Student: A leucine on a short helix of this bacterial 7,8-dihydroneopterin aldolase is ringed by side chains from a 92-residue minibinder. Here are the two proteins.

Target: MGQDKIILAGLEFYGFHGNHPAEQQLGQPFIVDLELYLDLEPAGRTDALEATVNYGQVYRLVQEIVTGRPYKLLEALAAAISDGILAGFPVDEVLVRVKKPRAPLPGSFDYAAVEIRRRRKE

Starting binder: RKIDLNDKGSIDVDELLEGAKEKAGGDEDEVEEIEDAYEKIIRYFGSKKKLEDYFRSILRHLKKREGDDDSIYSFDKAVELFLEYIEIFKNF

A model of the two together, with the target as the first chain:
């Protein structure tokens, strides 16, 4: 249903993702933002936990992925998170944004990020 | 020499910088590159204290990943890792 979503924003974890060897050796913080798209009307009507998504379980899944095996590309990390959420939770679509607030780039900026949107295939 | 990661004053990035420059040997061009990268890093963080806090956090996470529960880190190892961090900014 189009626009209904659950938002988890600013999930921070320390990981060792990156293409540069020093990123893989030293690690850095990663911040994950999520938008989980599903019809929220049934949960709002019934107040039943089974009609919605458990935020704590989503958080734990993301934590396991981000703090698990390293990925060279943010795109691959974001895809792994997306795939894990779509496989493990009853959402129609997910938006995943992975931020590198300490990306080692010359100049001043807040973060580098990759954002993907994936729909569940049926 | 040891660093106590639970002590906010335990890391002095100027000392780490000097250690990194010593590892360049007598190569004046590499020393200059290290100094230039250090200045960029300080500007990026906004202060030496913020960089010290961040680098202490890096070392703490590495100790945790290695399964080491104490807060003690080798200064010589910290210098090696600091040089690795500087190298990112040199080649980016």
């Amino acid at each position: 249903m189009g626009q209904d979503k659950i938002i988890l924003a600013g999930l921070e974890f320390y990981g060792f993702h990156g293409n540069h060897p020093a990123e893989q050796q030293l690690g850095q913080p990663f911040i994950v933002d999520l938008e989980l798209y599903l019809d929220l009307e049934p949960a709002g009507r019934t107040d039943a936990l089974e009609a919605t998504v458990n935020y704590g379980q989503v958080y734990r899944l993301v934590q396991e992925i981000v703090t698990g095996r390293p990925y060279k590309l943010l795109e691959a990390l974001a895809a792994a998170i997306s795939d894990g959420i779509l496989a493990g939770f009853p959402v129609d679509e997910v938006l995943v944004r992975v931020k590198k607030p300490r990306a080692p780039l010359p100049g001043s900026f807040d973060y580098a990020a990759v954002e993907i949107r994936r729909r569940r295939k049926e | 020499r040891k660093i106590d990661l639970n002590d906010k004053g335990s890391i002095d990035v100027d000392e780490l910088l000097e250690g990194a420059k010593e590892k360049a040997g007598g190569d004046e061009d590499e020393v200059e590159e290290i100094e230039d990268a250090y200045e960029k890093i300080i500007r990026y963080f906004g202060s030496k204290k913020k960089l010290e806090d961040y680098f202490r956090s890096i070392l703490r996470h590495l100790k945790k990943r290695e399964g080491d529960d104490d807060s003690i880190y080798s200064f010589d190892k910290a210098v090696e890792l600091f040089l690795e961090y500087i190298e990112i900014f040199k080649n980016f």

How should I read the site?

Tutor: That is the target's Leu26. The site also includes Tyr14, Phe16, Pro29 and a loop from Arg102 to Phe109. All structures and outcomes here come from computation, not experiment. Each candidate is made from the best design so far and compared with it.

Student: The binder's last residue, Phe92, rests on the target's Pro104, Leu105 and Pro106. What does F92V do?

Tutor: Predicted affinity decreases, so the starting design stays. The model cannot place this candidate reliably, which leaves no contacts to explain the loss.

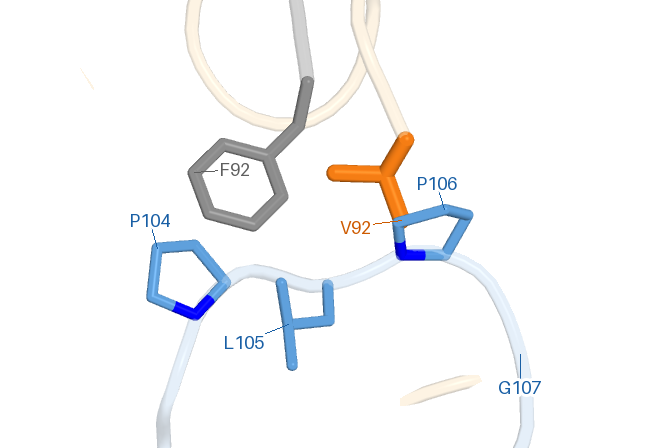
F92V laid onto the earlier pose, with the old side chain gray, the new one orange and target residues Pro104 to Gly107 blue. Dashes in these pictures mark polar contacts in a single prediction; only those that persist from model to model count as bonds in the text.

Student: In the binder's fourth helix, Leu81 touches the target's Gln25 and Leu26. What about L81F?

Tutor: It is much less likely to bind, by the model, and is dropped. No dependable pose emerges, so crowding by the larger ring is only a guess.

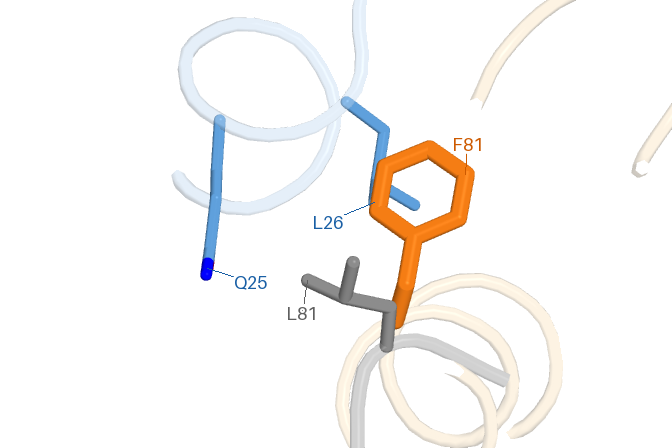
L81F laid onto the earlier pose, beside target Gln25 and Leu26.

Student: Suppose L81I comes with Y44D. Tyr44, in the binder's second helix, hydrogen-bonds to the target's Ala103 backbone and leans on Phe109.

Tutor: The pair is predicted to be deleterious. Its placement is uncertain too, and neither substitution can be blamed separately.

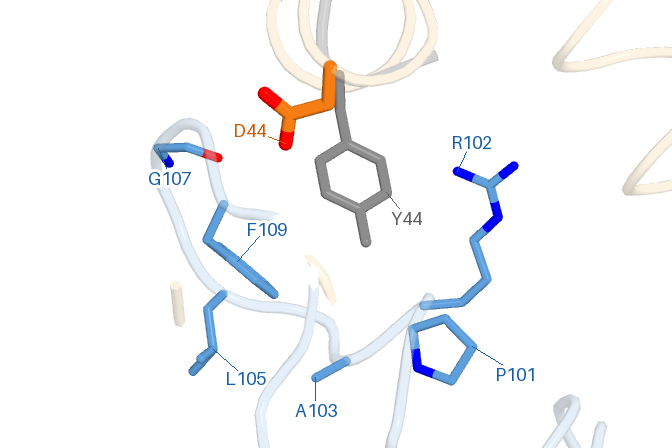
Y44D laid onto the earlier pose, near target Arg102, Ala103 and Phe109.

Student: Binder Glu84, in the fourth helix, only grazes the target's Ala22, Gln25 and Leu26. How does E84L fare?

Tutor: Predicted affinity increases greatly, making this the best design so far. Leu84 settles against those same residues, while binder Ile88 gains target Glu23 and binder Leu81 loses Gln25. Removing a charge beside a nonpolar patch may matter more than the added packing, because a carboxylate is costly to take out of water.

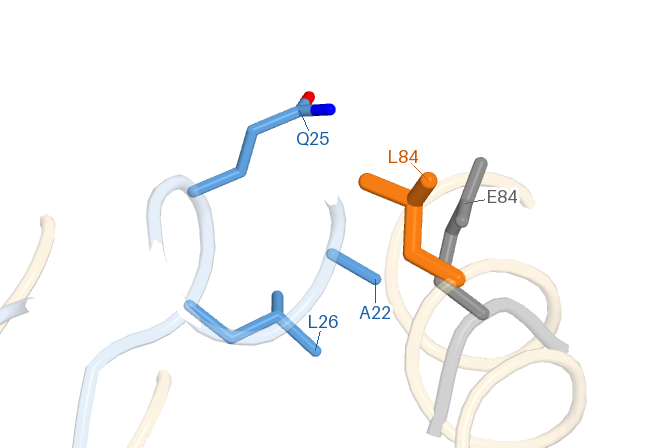
E84L beside target Ala22, Gln25 and Leu26.

Student: With Leu84 in place, binder Phe92 still lies on target Pro104, Leu105 and Pro106. What does F92V give here?

Tutor: This time it is predicted to be beneficial, and it is carried forward. Valine reaches the same residues, so a compact side chain apparently suffices. The contacts don't explain the reversal, but it shows that a substitution's effect can depend on the rest of the design.

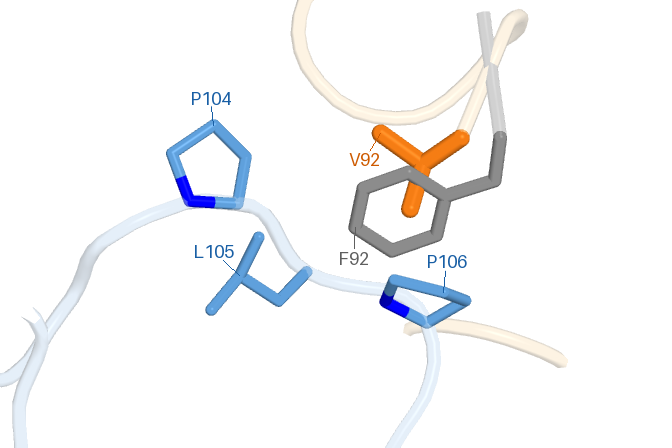
F92V against target Pro104, Leu105 and Pro106.

Student: Binder Tyr44 now hydrogen-bonds to the target backbone at Arg102 and Ala103, and lies against Arg102 and Phe109. And Y44S?

Tutor: It is predicted to be neutral, so tyrosine stays. Serine hydrogen-bonds to Arg102 and the Leu105 backbone, while binder Lys40 meets target Pro106 and binder Arg43 bonds to that proline's backbone. These gains plausibly offset the lost ring.

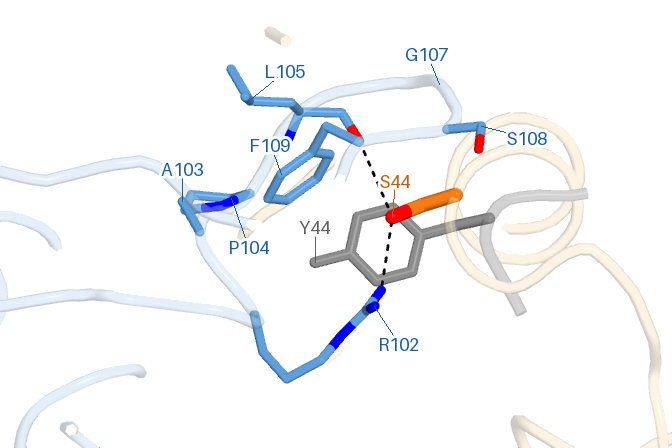
Y44S at the target loop, including Arg102, Leu105 and Phe109.

Student: His61, in the binder's third helix, sits against target Tyr14. What happens with H61F?

Tutor: By the model, this candidate is less likely to bind. Phenylalanine keeps Tyr14 and binder Ile58 gains it, but Ile58 and binder Leu62 both lose target Leu26. The larger ring may disturb how this helix seats on the leucine.

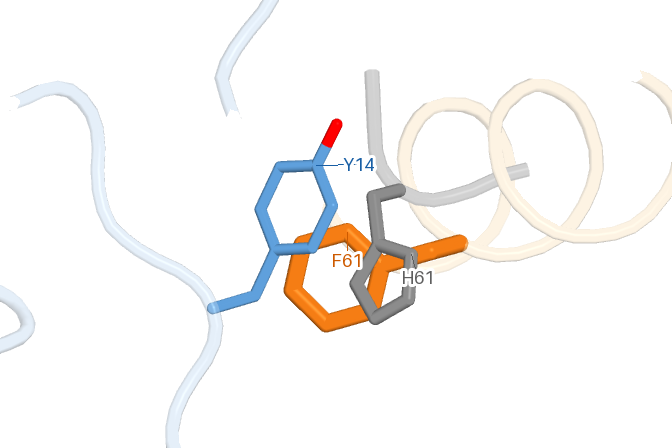
H61F next to target Tyr14.

Student: Binder Phe45, in the second helix, lies along target Arg102. Does F45M change anything?

Tutor: Predicted affinity hardly moves, and the substitution isn't kept. Methionine also contacts Arg102, suggesting that this contact needs no aromatic ring.

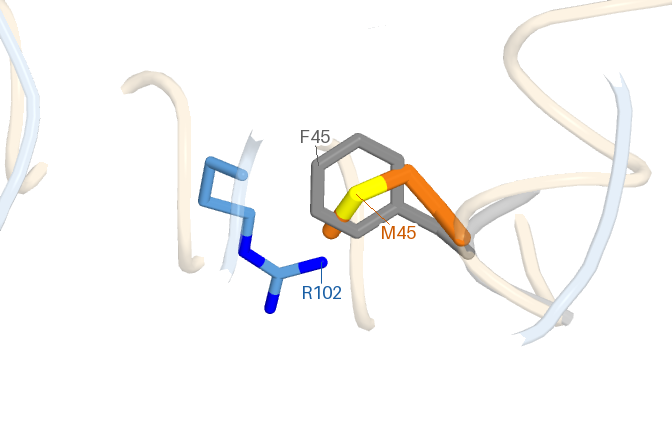
F45M next to target Arg102.

Student: What about H61W with Y85V? Binder His61 touches target Tyr14, and Tyr85, in the fourth helix, touches target Leu26.

Tutor: Together they are predicted to be strongly deleterious. Tryptophan reaches target Glu12 as well as Tyr14, but valine scarcely reaches Leu26. Among other rearrangements, binder Leu62 loses Leu26 while Ile88 gains it, and binder Tyr44 loses Arg102. Poorer enclosure of Leu26 is a plausible cause, though either substitution could contribute.

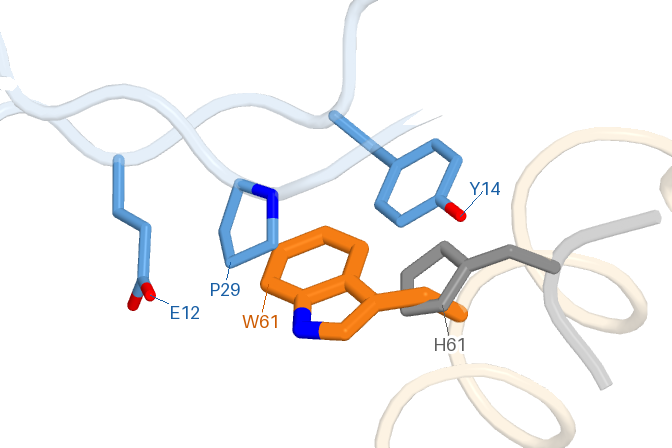
H61W among target Glu12, Tyr14 and Pro29.

Student: Take Y44F with I88T. Binder Tyr44 bonds to the target loop's backbone, and Ile88, in the fourth helix, spans target Ala22, Glu23 and Pro104.

Tutor: Predicted affinity decreases sharply. Phenylalanine, lacking the hydroxyl, retains only packing against Arg102, and threonine retains only Pro104. A hydrogen bond from the backbone of binder Glu87 to target His20 also disappears. Both positions lose contacts, so the cost may be shared.

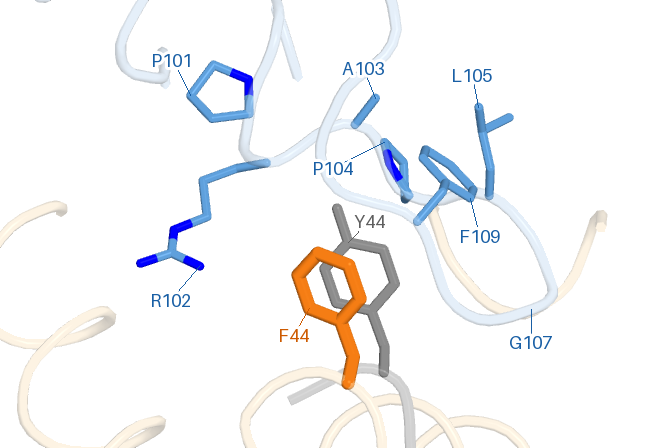
Y44F near target Arg102, Ala103 and Phe109.

Student: And Y44H alone, replacing that same tyrosine by target Arg102, Ala103 and Phe109?

Tutor: The model finds it about as likely to bind, so it isn't adopted. Histidine lies against Arg102 and Phe109, and hydrogen-bonds to Arg102 and the backbone of Leu105 and Gly107. Binder Lys40 and Arg43 again engage Pro106. One polar network seems to stand in for another.

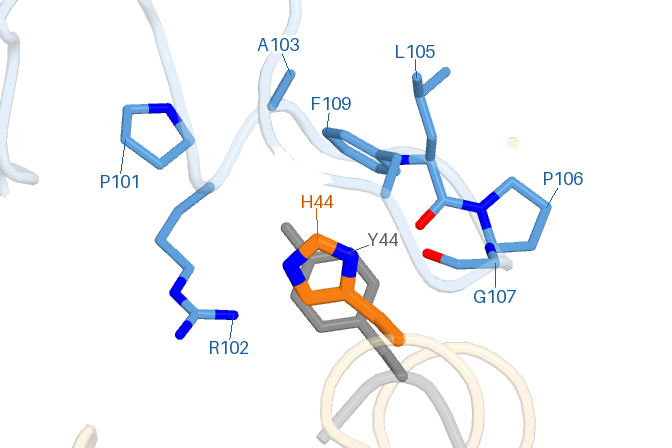
Y44H with target Arg102, Leu105, Gly107 and Phe109.

Student: Binder Leu62, in the third helix, touches target Phe16 and Leu26, and binder Leu81 touches Leu26. How do L62I and L81F do together?

Tutor: There is a large decrease in predicted affinity. Both new residues reach Leu26, but position 62 loses Phe16, binder Ile88 loses Glu23, and the bond from Glu87 to His20 goes. L81F also fares badly alone in the starting design, which makes it a suspect without clearing L62I.

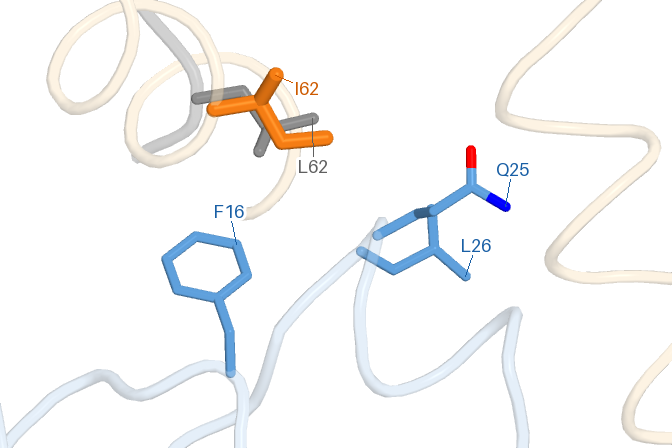
L62I near target Phe16, Gln25 and Leu26.

Student: What does I88L do where the binder's isoleucine meets target Ala22, Glu23 and Pro104?

Tutor: The prediction is neutral, and isoleucine stays. Leucine holds those contacts and adds target His20, while binder Glu87 loses its bond to that histidine. It looks like an even trade.

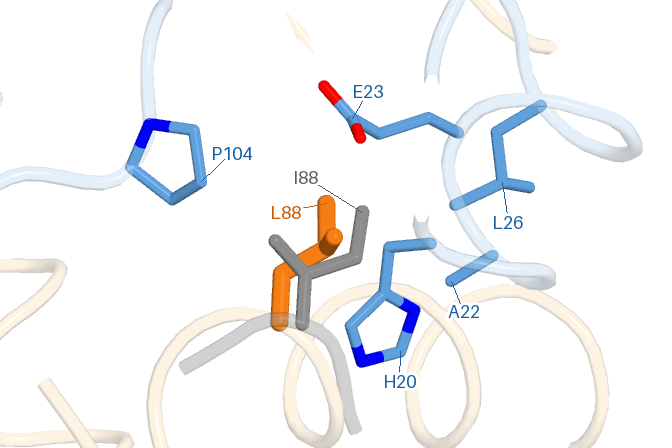
I88L among target His20, Ala22, Glu23 and Pro104.

Student: Binder Tyr44 and Phe45 both touch target Arg102. What if Y44S and F45L are combined?

Tutor: This candidate is more likely to bind, by the model, and becomes the best design so far. Ser44 hydrogen-bonds to Arg102 and the Leu105 backbone, Leu45 lies along Arg102, and binder Lys40 gains Pro106. Since Y44S alone is neutral, the gain seems to need leucine, by itself or together with serine. Perhaps the smaller pair fits the loop more comfortably.

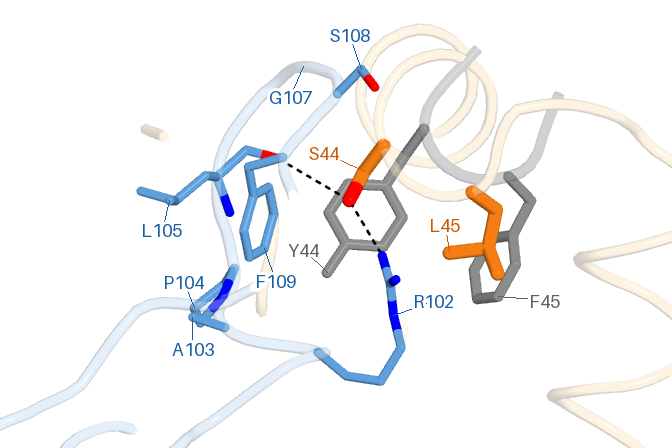
Y44S and F45L at the target loop, including Arg102 and Leu105.

Student: Binder Val92 covers target Pro104, Leu105 and Pro106. How about V92I?

Tutor: Predicted affinity stays about level, so valine remains. Isoleucine touches Pro104 and Leu105 but not Pro106, and its extra carbon appears to offer no advantage.

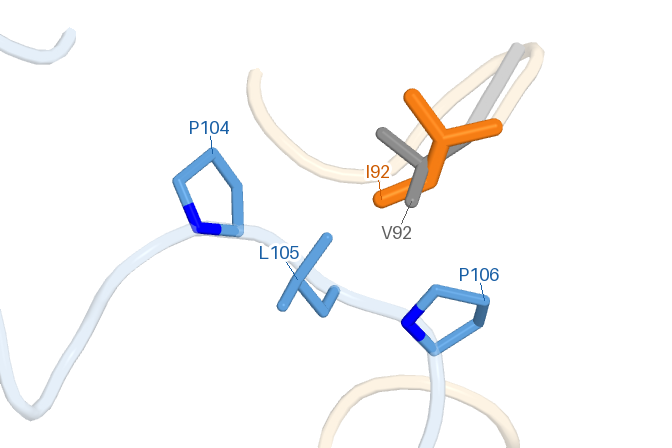
V92I against target Pro104, Leu105 and Pro106.

Student: Binder Ser44 bonds to target Arg102 and Leu105, and His61 still meets target Tyr14. What comes of S44H with H61N?

Tutor: They are predicted to be neutral together, and neither is kept. His44 preserves those bonds, adds one to the Gly107 backbone and rests on Arg102 and Phe109. Asn61 still touches Tyr14, so a small polar residue may serve there, unless opposing effects cancel.

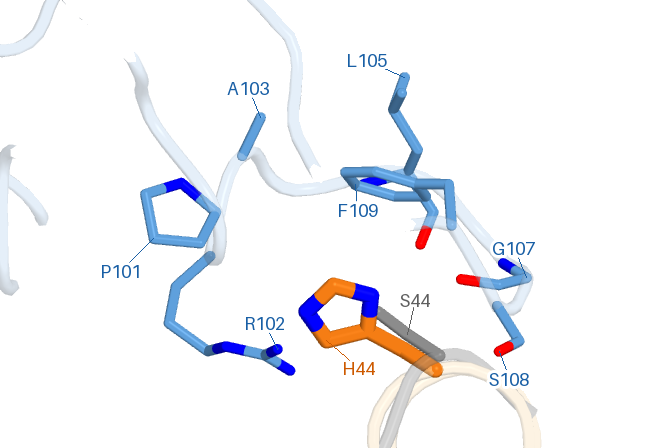
S44H with target Arg102, Leu105, Gly107 and Phe109.

Student: Tyr54, in the binder's third helix, lies on target Pro29 and Arg102. What does Y54R do?

Tutor: It is predicted to be deleterious. The new arginine loses Pro29 and puts its positive charge close to Arg102, so repulsion is a likely cause. Binder Ser44 gains Gly107, but binder Lys40 and Leu45 lose Pro106 and Arg102, respectively.

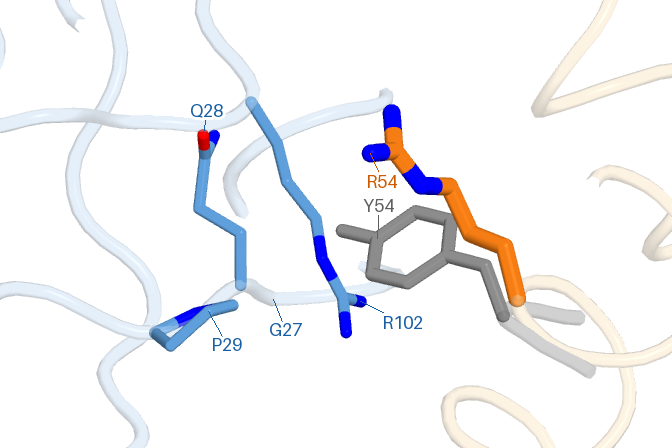
Y54R near target Pro29 and Arg102.

Student: Consider R43Q with L84A. Binder Arg43 only brushes target Pro106, Gly107 and Ser108, while Leu84 sits on target Ala22, Gln25 and Leu26.

Tutor: Predicted affinity is essentially unchanged, so the best design so far stands. Gln43 remains peripheral and Ala84 keeps only Leu26. Binder Ile88 gains His20, and Ser44 loses its bond to Leu105. Unless glutamine compensates, this supports the idea that being rid of glutamate matters more at position 84 than leucine's bulk.

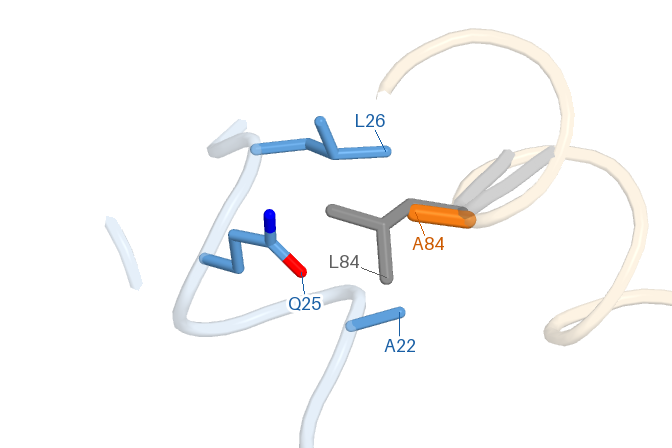
L84A beside target Ala22, Gln25 and Leu26.

Student: Binder Lys40, in the second helix, touches target Pro106, and Phe89, in the fourth, touches target Pro104. What about K40F with F89I?

Tutor: The model makes this candidate far less likely to bind. The binder shifts, leaving Phe40 just short of a real contact with Leu105, and Ile89 on Pro104 and Leu105. Binder Leu45 trades Arg102 for Leu105 and Pro106, and Ile41 gains Leu105, while Ser44 loses its Leu105 bond and Tyr54 leaves Pro29. The displaced pose probably accounts for the loss, though it can't be assigned to either substitution.

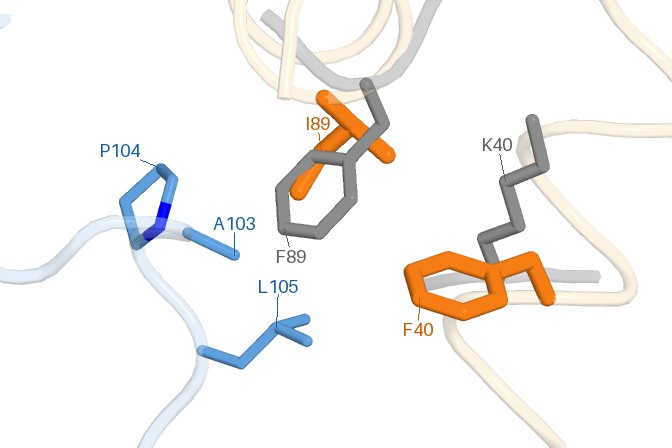
K40F and F89I near target Ala103, Pro104 and Leu105, with the old binder laid onto the new pose.

Student: Which design comes out best overall?

Tutor: The one carrying Y44S, F45L, E84L and F92V. Its predicted affinity is far higher than the starting design's, and its interface is modelled with confidence.

Final binder: RKIDLNDKGSIDVDELLEGAKEKAGGDEDEVEEIEDAYEKIIRSLGSKKKLEDYFRSILRHLKKREGDDDSIYSFDKAVELFLLYIEIFKNV

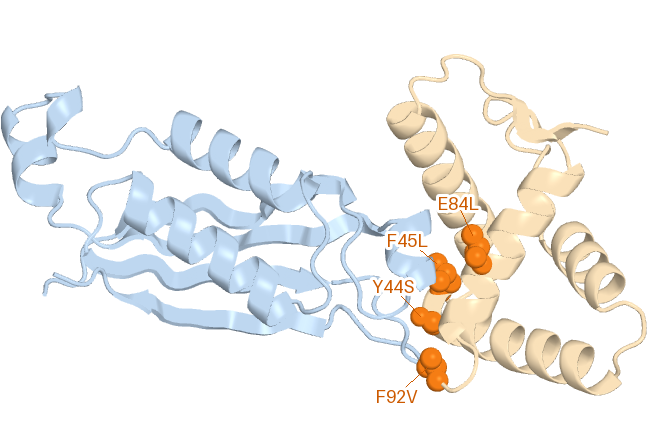
The whole final complex, with the target pale blue, the binder pale orange and the side chains that differ from the start as orange spheres.

Student: So what does this target want from a binder?

Tutor: The predictions favor a largely nonpolar collar around target Leu26, formed by binder Ile58, Leu62, Leu81, Tyr85 and an uncharged residue at 84, leucine or possibly alanine. Isoleucine or leucine at binder position 88 bridges target Ala22 and Pro104, with Phe89 and a valine or isoleucine at 92 continuing along the loop. Near target Arg102, they favor binder Tyr54, a nonpolar residue at 45 and a hydrogen-bond donor at 44, with Ser44 and Leu45 the best pairing tried. A modest polar side chain at 61 appears to suit target Tyr14.

They disfavor glutamate at 84, arginine at 54 and phenylalanine at 61 or 81. Combinations that shrink Tyr85, make position 88 polar, or replace Lys40 and Phe89 together also fare poorly in the model, though that evidence comes only from paired substitutions.